# Tuning a nanobody against a CoA-binding protein

The target is a CoA-binding protein from Bacteroidota.

Target sequence: MKIIPTVVLGVSRNPERFANQAVKALINYGHPVYAVGKEDFIWDGTEVHSTWDKVFDVHTVTIYLRPELQKVHQEKILSIKPQRIIFNPGTFNPQLAEAALEAGIEVLEECTLVMLSSGQF

Starting nanobody, with both chains numbered sequentially: EVQLVESGGGLVKPGGSLRLSCAASGFTFSSYDMAWFRQAPGKEREFVSAIITSGVTDYADSVKGRFTISRDNAKNSLYLQMNSLRAEDTAVYYCAAKSKRYYRVTDPENYDYWGQGTLVTVSS

Here is the predicted structure of the unmutated complex.
Amino acid sequence: MKIIPTVVLGVSRNPERFANQAVKALINYGHPVYAVGKEDFIWDGTEVHSTWDKVFDVHTVTIYLRPELQKVHQEKILSIKPQRIIFNPGTFNPQLAEAALEAGIEVLEECTLVMLSSGQF
Amino acid sequence: EVQLVESGGGLVKPGGSLRLSCAASGFTFSSYDMAWFRQAPGKEREFVSAIITSGVTDYADSVKGRFTISRDNAKNSLYLQMNSLRAEDTAVYYCAAKSKRYYRVTDPENYDYWGQGTLVTVSS
């Protein structure tokens, strides 16, 4: 089974949000998770940090933020040079997607939870 | 040489209180997430509480409201204030240190260093 270190961007204190469900699902499938949100907290044992400090060796960034909220993260996302970025429903950002493609990063518009359950992740 | 040395365990009656301490040396204490785990006879080691480098805390449901974790980075020390103790709190309590940020605080396999443990007995 391939291990895919993944950043989940947009994790909050609300366990019913898809970002939070994605964190749980990724861990259950055996993938290392970097949970990034607006504030520092612990949710279901998982550390959520408001900064990208010590985020290394990332394969995938999966985005659960609306496009306007992604601007402050764009430089960091590109600098860690993931192999791919997944824009979950409602999150597609043309500016980030174009910059990512120019940097050789794969861009997907997919539901991460569906990709996990279907074996496509 | 990394060392985590627990103290403060003992015998206490139900409803009583104890304060556990863990003295750390041999690593940069302020850079590690710290936690308490416990192991009762015949049971698996279980999570009690964690305090990460930012100061955010987490507690097992069974101890919420009764136990308080704290750290003093200047003294390289971790603490657990245990109030309203119950018989089911009887266990060996372990101090643990984790350098891997983002990894779950509740999972023992994520911790790099462990103390020898201190026995807490809650009995009439």

All structures and binding effects here are computed estimates, and none has been tested by experiment.

## CDR3 and the neighboring CDR2 patch

Round 1 makes two substitutions in CDR3, R101D and Y103F. In the parent (the best design so far), R101 rests against target H49 and forms a salt bridge with target D53, while Y103 only grazes target P32 and E47.

The pair is computed to be about neutral, so the parent stays. D101 hydrogen bonds to target H49 and contacts target K54, but puts its negative charge near target E47. Binder Y102 gains target P32 while losing its contact with target H49 and some hydrogen bonds. The gains and losses may roughly cancel.

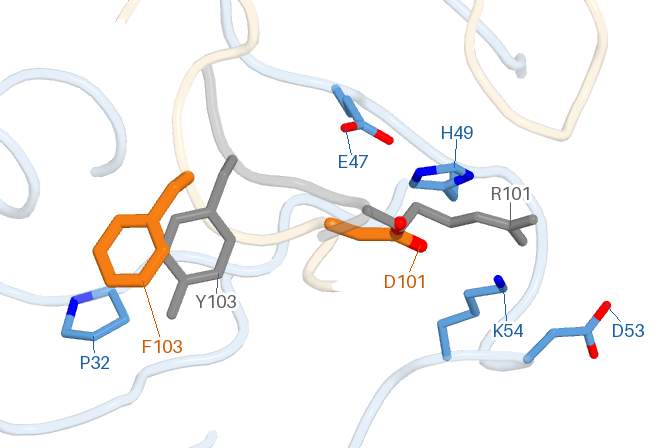
R101D and Y103F near target P32, E47, H49, D53 and K54, with old side chains in gray, new ones in orange and target residues in blue. In every panel, a dashed line is a polar contact in that particular model; the text counts only contacts that most of the models share.

Round 2 combines I52R in CDR2 with Y103F. The parent's I52 lies against target I42 and E47, and Y103 has only its glancing contacts.

This combination is computed to be strongly unfavorable, and no reliable bound arrangement emerges. I52R is the likelier cause, since it puts a long, charged side chain against a hydrophobic target residue and Y103F appears tolerated in round 1. Neither substitution is tested alone, however.

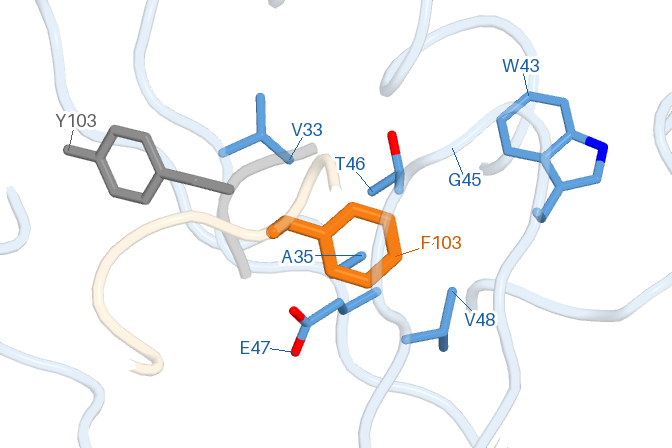
Y103F overlaid on the parent's pose, near target V33, A35, G45 and E47.

Round 3 tries D58F. This CDR2 aspartate also touches target I42.

Phenylalanine here is computed to be highly unfavorable, and the nanobody cannot be placed with confidence. An aromatic ring might seem a better partner for isoleucine than a carboxylate is, but the aspartate may be doing something that its one visible contact does not reveal.

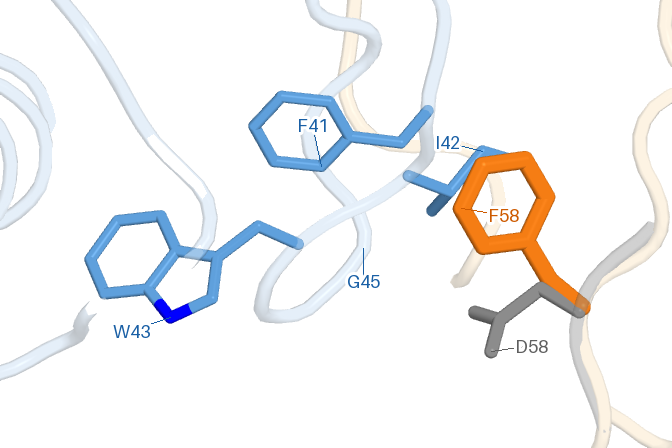
D58F overlaid on the parent's pose, beside target F41, I42, W43 and G45.

Round 4 makes Y102P in CDR3. The tyrosine nestles against target Y34, H49 and V55 and hydrogen bonds to the backbone of target T51 and D53. Its own backbone bonds to target E47.

The substitution is computed to be unfavorable and is dropped. P102 touches target Y34, E47, H49 and K54, but the hydrogen bonds are gone. Proline has neither a hydroxyl nor a backbone NH to donate, which probably explains why contact alone falls short.

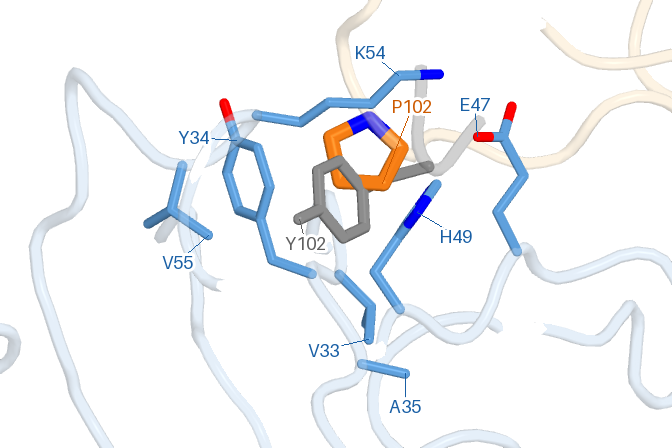
Y102P among target Y34, E47, H49, K54 and V55.

## Around target I42, G45 and H49

Round 5 pairs R104N with E109D, both in CDR3. R104 leans on target I27 and G45 and hydrogen bonds to the backbone of target D44. E109 has no consistent contact with the target.

The computed effect is essentially neutral, and the parent is retained. N104 no longer reaches target I27 but keeps the other interactions. A shorter polar side chain therefore seems sufficient at this position.

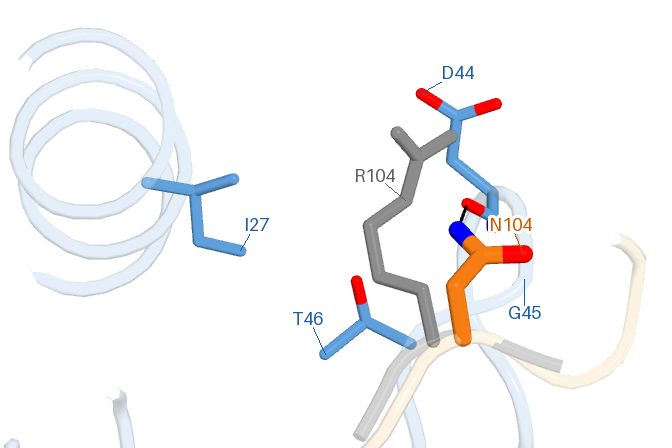
R104N with target I27, D44, G45 and T46.

Round 6 introduces V105H. This CDR3 valine fits against target I42, G45 and E47, and its main chain hydrogen bonds to that of target G45.

Histidine is computed to be very unfavorable, leaving no trustworthy model of the complex. Where two backbones approach this closely, there is plausibly little room for a larger, more polar side chain. Valine's preference for an extended backbone may also help the pairing.

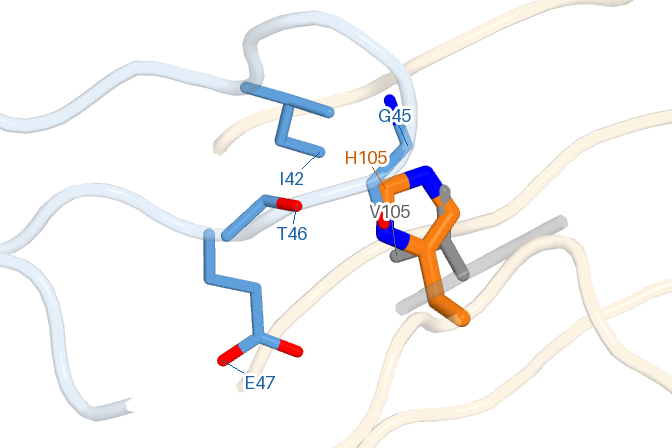
V105H next to target I42, G45, T46 and E47.

Round 7 tests D58L, replacing the CDR2 aspartate beside target I42 with an aliphatic residue of similar shape.

The result is computed to be strongly unfavorable, and the binding mode becomes uncertain. Leucine is much closer to aspartate in size than phenylalanine is, so bulk alone looks like a poor explanation for the two results.

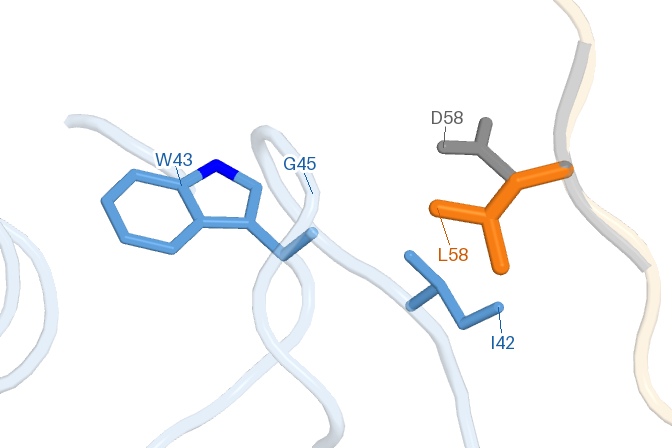
D58L overlaid on the parent's pose, with target I42, W43 and G45.

Round 8 makes R101G, removing the CDR3 side chain that contacts target H49 and pairs with target D53.

Losing it is computed to make little difference, and the parent stays. G101 only brushes the target. Binder Y102 gives up the same interactions as in round 1, while binder S54 picks up target D40. With both aspartate and glycine tolerated, the arginine's salt bridge appears dispensable in this pose, as exposed salt bridges often are.

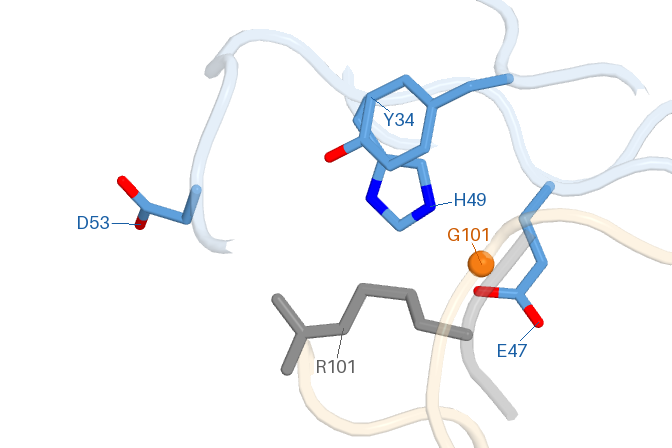
R101G near target Y34, E47, H49 and D53.

Round 9 tries D58A, trimming the side chain that meets target I42 to a methyl group.

Alanine is computed to be highly unfavorable too, with no dependable placement on the target. Large, medium and small nonpolar replacements all fare badly, which suggests that the aspartate's charge or hydrogen bonding ability matters. Its contact with the target does not explain why.

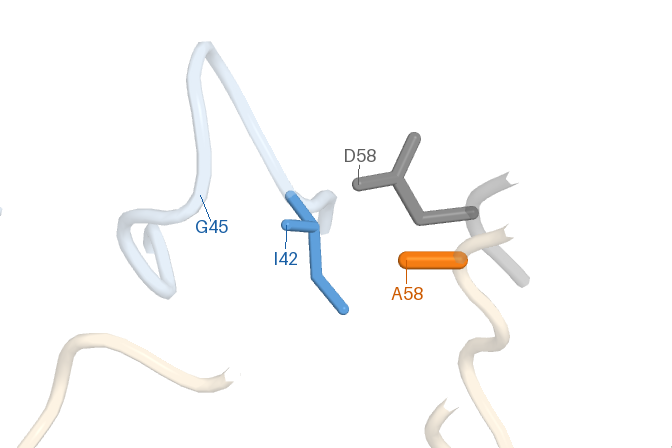
D58A beside target I42 and G45.

## The target strands carrying Y34 and E47

Round 10 brings Y103W and P108L into CDR3. The parent is still the starting nanobody, in which Y103 skims target P32 and E47 and P108 makes no steady contact.

Together they are computed to be favorable, and this variant becomes the parent. The pose shifts, with W103 lying against target Y34, A35, E47, H49, K54 and V55 and forming a main-chain hydrogen bond with the backbone of target E47. Binder R104 gains a hydrogen bond to target T46. In exchange, binder I52, R101 and Y102 lose contact with target I42, H49 and Y34, respectively.

The broad indole ring plausibly covers this partly hydrophobic surface well. L108 has no steady contact either, but it could affect the shape of the loop, so the credit belongs to the pair.

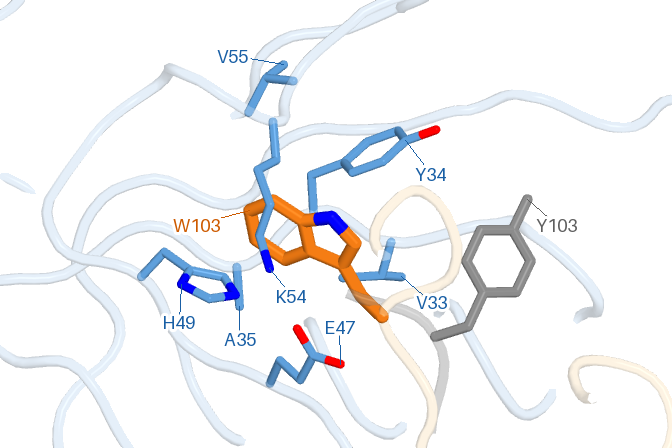
Y103W among target Y34, A35, E47, H49, K54 and V55.

Round 11 applies D58A and W103Y to this parent. D58 still touches target I42, and W103 occupies the patch around target Y34 and H49.

The double substitution is computed to be strongly unfavorable and yields no reliable complex. This agrees with the earlier sensitivity of binder position 58. Removing the tryptophan may add to the damage, but the two effects cannot be separated.

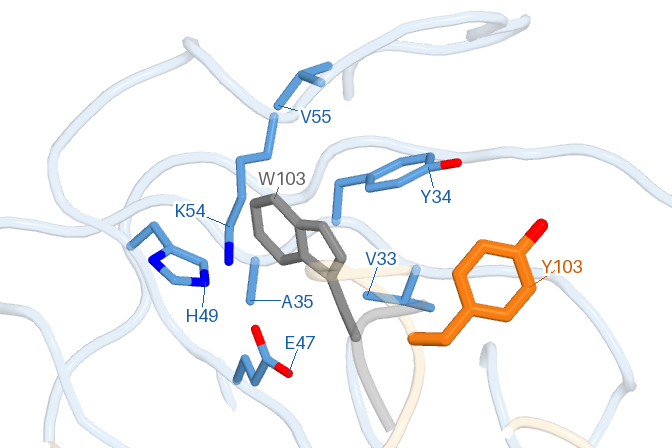
W103Y overlaid on the parent's pose, near target Y34, A35, E47, H49, K54 and V55.

Round 12 makes D33S in CDR1. The binder's aspartate sits close to target E47, placing two negative charges side by side.

Serine is computed to be favorable and is carried forward with W103 and L108. S33 hydrogen bonds to target E47, so the likely benefit is that a repulsion becomes an attraction.

The pose shifts again. The backbone of binder S31 bonds to target K54, binder I52 regains target I42, and binder S54 meets target D40. Binder W103 leaves target Y34 and A35 and loses its backbone bond to target E47, while binder R101 now lies against target Y34, H49 and V55. A small change in CDR1 thus redistributes the work within CDR3.

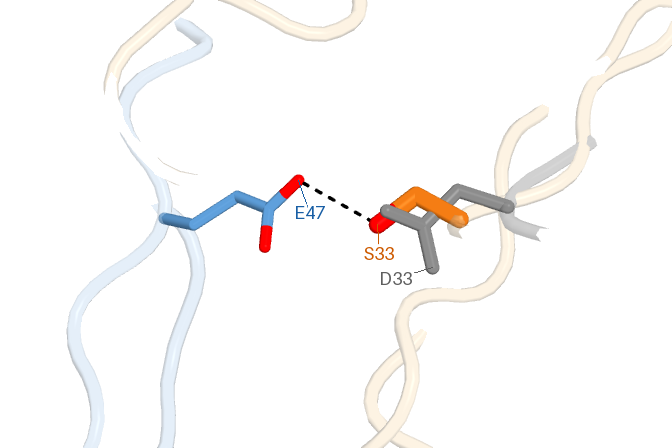
D33S next to target E47.

## The CDR3 aromatics and binder I52

Round 13 combines Y102R with W103Y. In the current parent, Y102 covers target P32, V33 and Y34, whereas W103 makes only slight contact with target G45 and E47.

This pair is computed to be very unfavorable, and no convincing bound pose remains. Flexible, charged arginine may be a poor substitute for a ring on that largely nonpolar stretch, although this round alone cannot assign the blame.

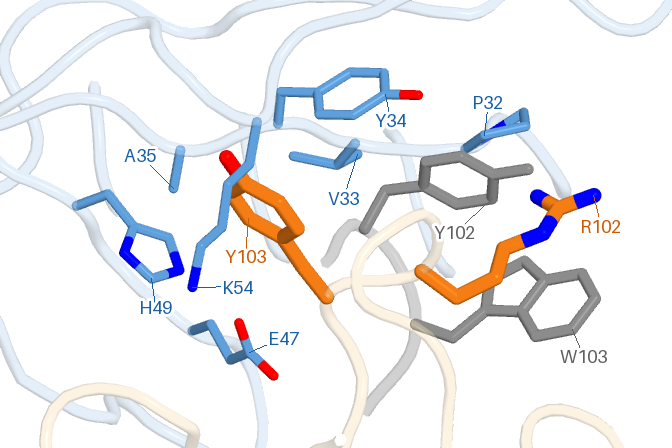
Y102R and W103Y with target P32, V33, Y34, E47 and H49.

Round 14 tests W103Y by itself, replacing the tryptophan that grazes target G45 and E47.

On its own, the substitution is computed to be about neutral, so the parent keeps W103. Y103 has just a glancing contact with target E47. Tryptophan seems to matter little once the pose has moved it to the margin, and that points to Y102R as the main problem in round 13.

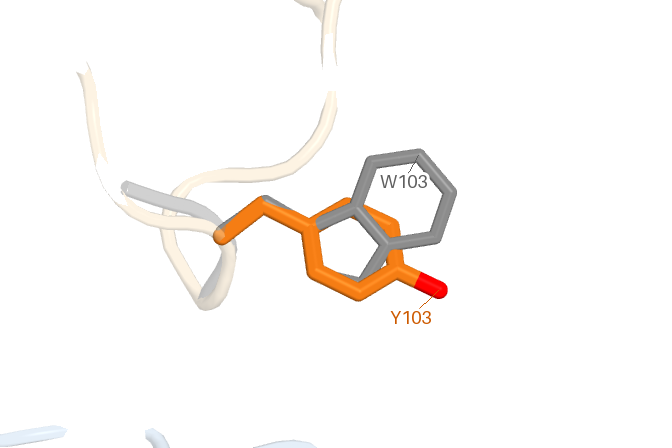
W103Y, with no target residue close enough to be drawn.

Round 15 makes two conservative substitutions, I52L and Y102F. I52 sits against target I42 and E47, and Y102 against target P32, V33 and Y34.

The combination is computed to be strongly unfavorable and is discarded. L52 keeps the same partners, but F102 leaves its patch and only skims target E47. As the pose shifts, binder W103 returns to target Y34 and A35, and the backbone of binder R101 bonds to target Y34. However, the interactions that binder S31, S33 and S54 gain in round 12 disappear, which probably accounts for the penalty. The trigger could be the altered branching at binder position 52, the missing hydroxyl at 102, or both.

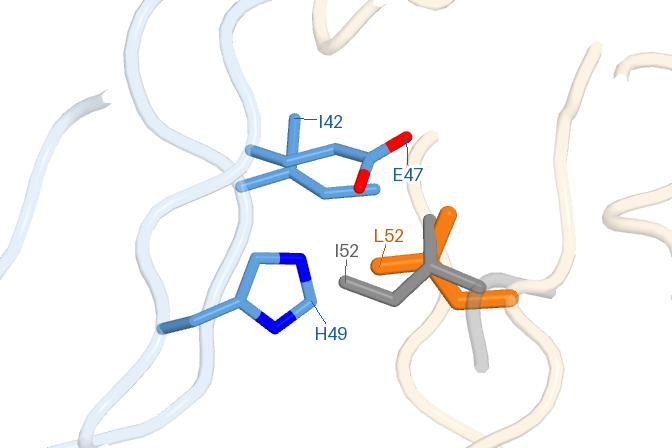
I52L beside target I42, E47 and H49.

## The interface as a whole

The best design is the round 12 variant, carrying D33S, Y103W and P108L. It is computed to be far more favorable than the starting nanobody, and its interface is predicted with confidence.

Final sequence: EVQLVESGGGLVKPGGSLRLSCAASGFTFSSYSMAWFRQAPGKEREFVSAIITSGVTDYADSVKGRFTISRDNAKNSLYLQMNSLRAEDTAVYYCAAKSKRYWRVTDLENYDYWGQGTLVTVSS

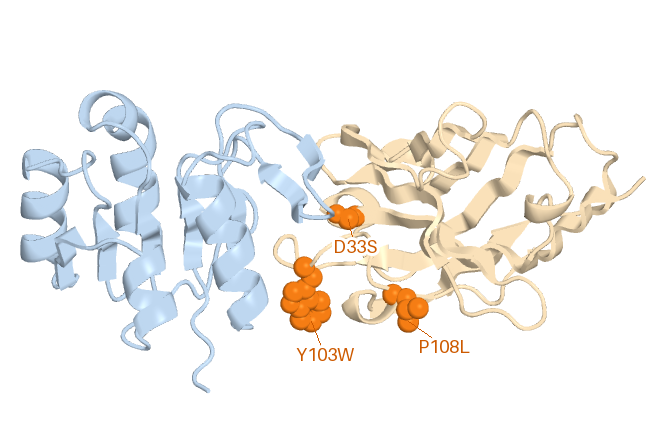
The whole final complex, with the target in pale blue, the binder in pale orange and the side chains that differ from the start as orange spheres.

The predictions favor a binder that complements target E47. A small hydrogen bond donor at binder position 33 suits it better than an acid does, and binder K98, which is never varied, supplies a salt bridge. Nearby, the backbones of binder S31 and S99 bond to target K54.

Around target I42 and G45, the modeled fit rests on binder I52, V56, D58 and V105. The predictions favor keeping the compact, branched hydrophobic residues and the backbone pairing of binder V105 with target G45. They argue against histidine at 105 and nonpolar replacements for D58. Changes to I52 also deserve caution, though they are tested only in pairs.

In the rest of CDR3, the predictions favor tyrosine at 102, against target P32, V33 and Y34, since every variant replacing it fares worse. Binder position 103 accepts tryptophan or tyrosine in the final design, and the contribution of L108 is unresolved. Binder positions 101 and 104 tolerate substitutions in the starting pose, but that freedom may not carry over: R101 now bonds to the backbone of target A35, T51 and D53, and R104 forms a salt bridge with target D44. For this pose, the modeled contacts favor leaving both arginines in place.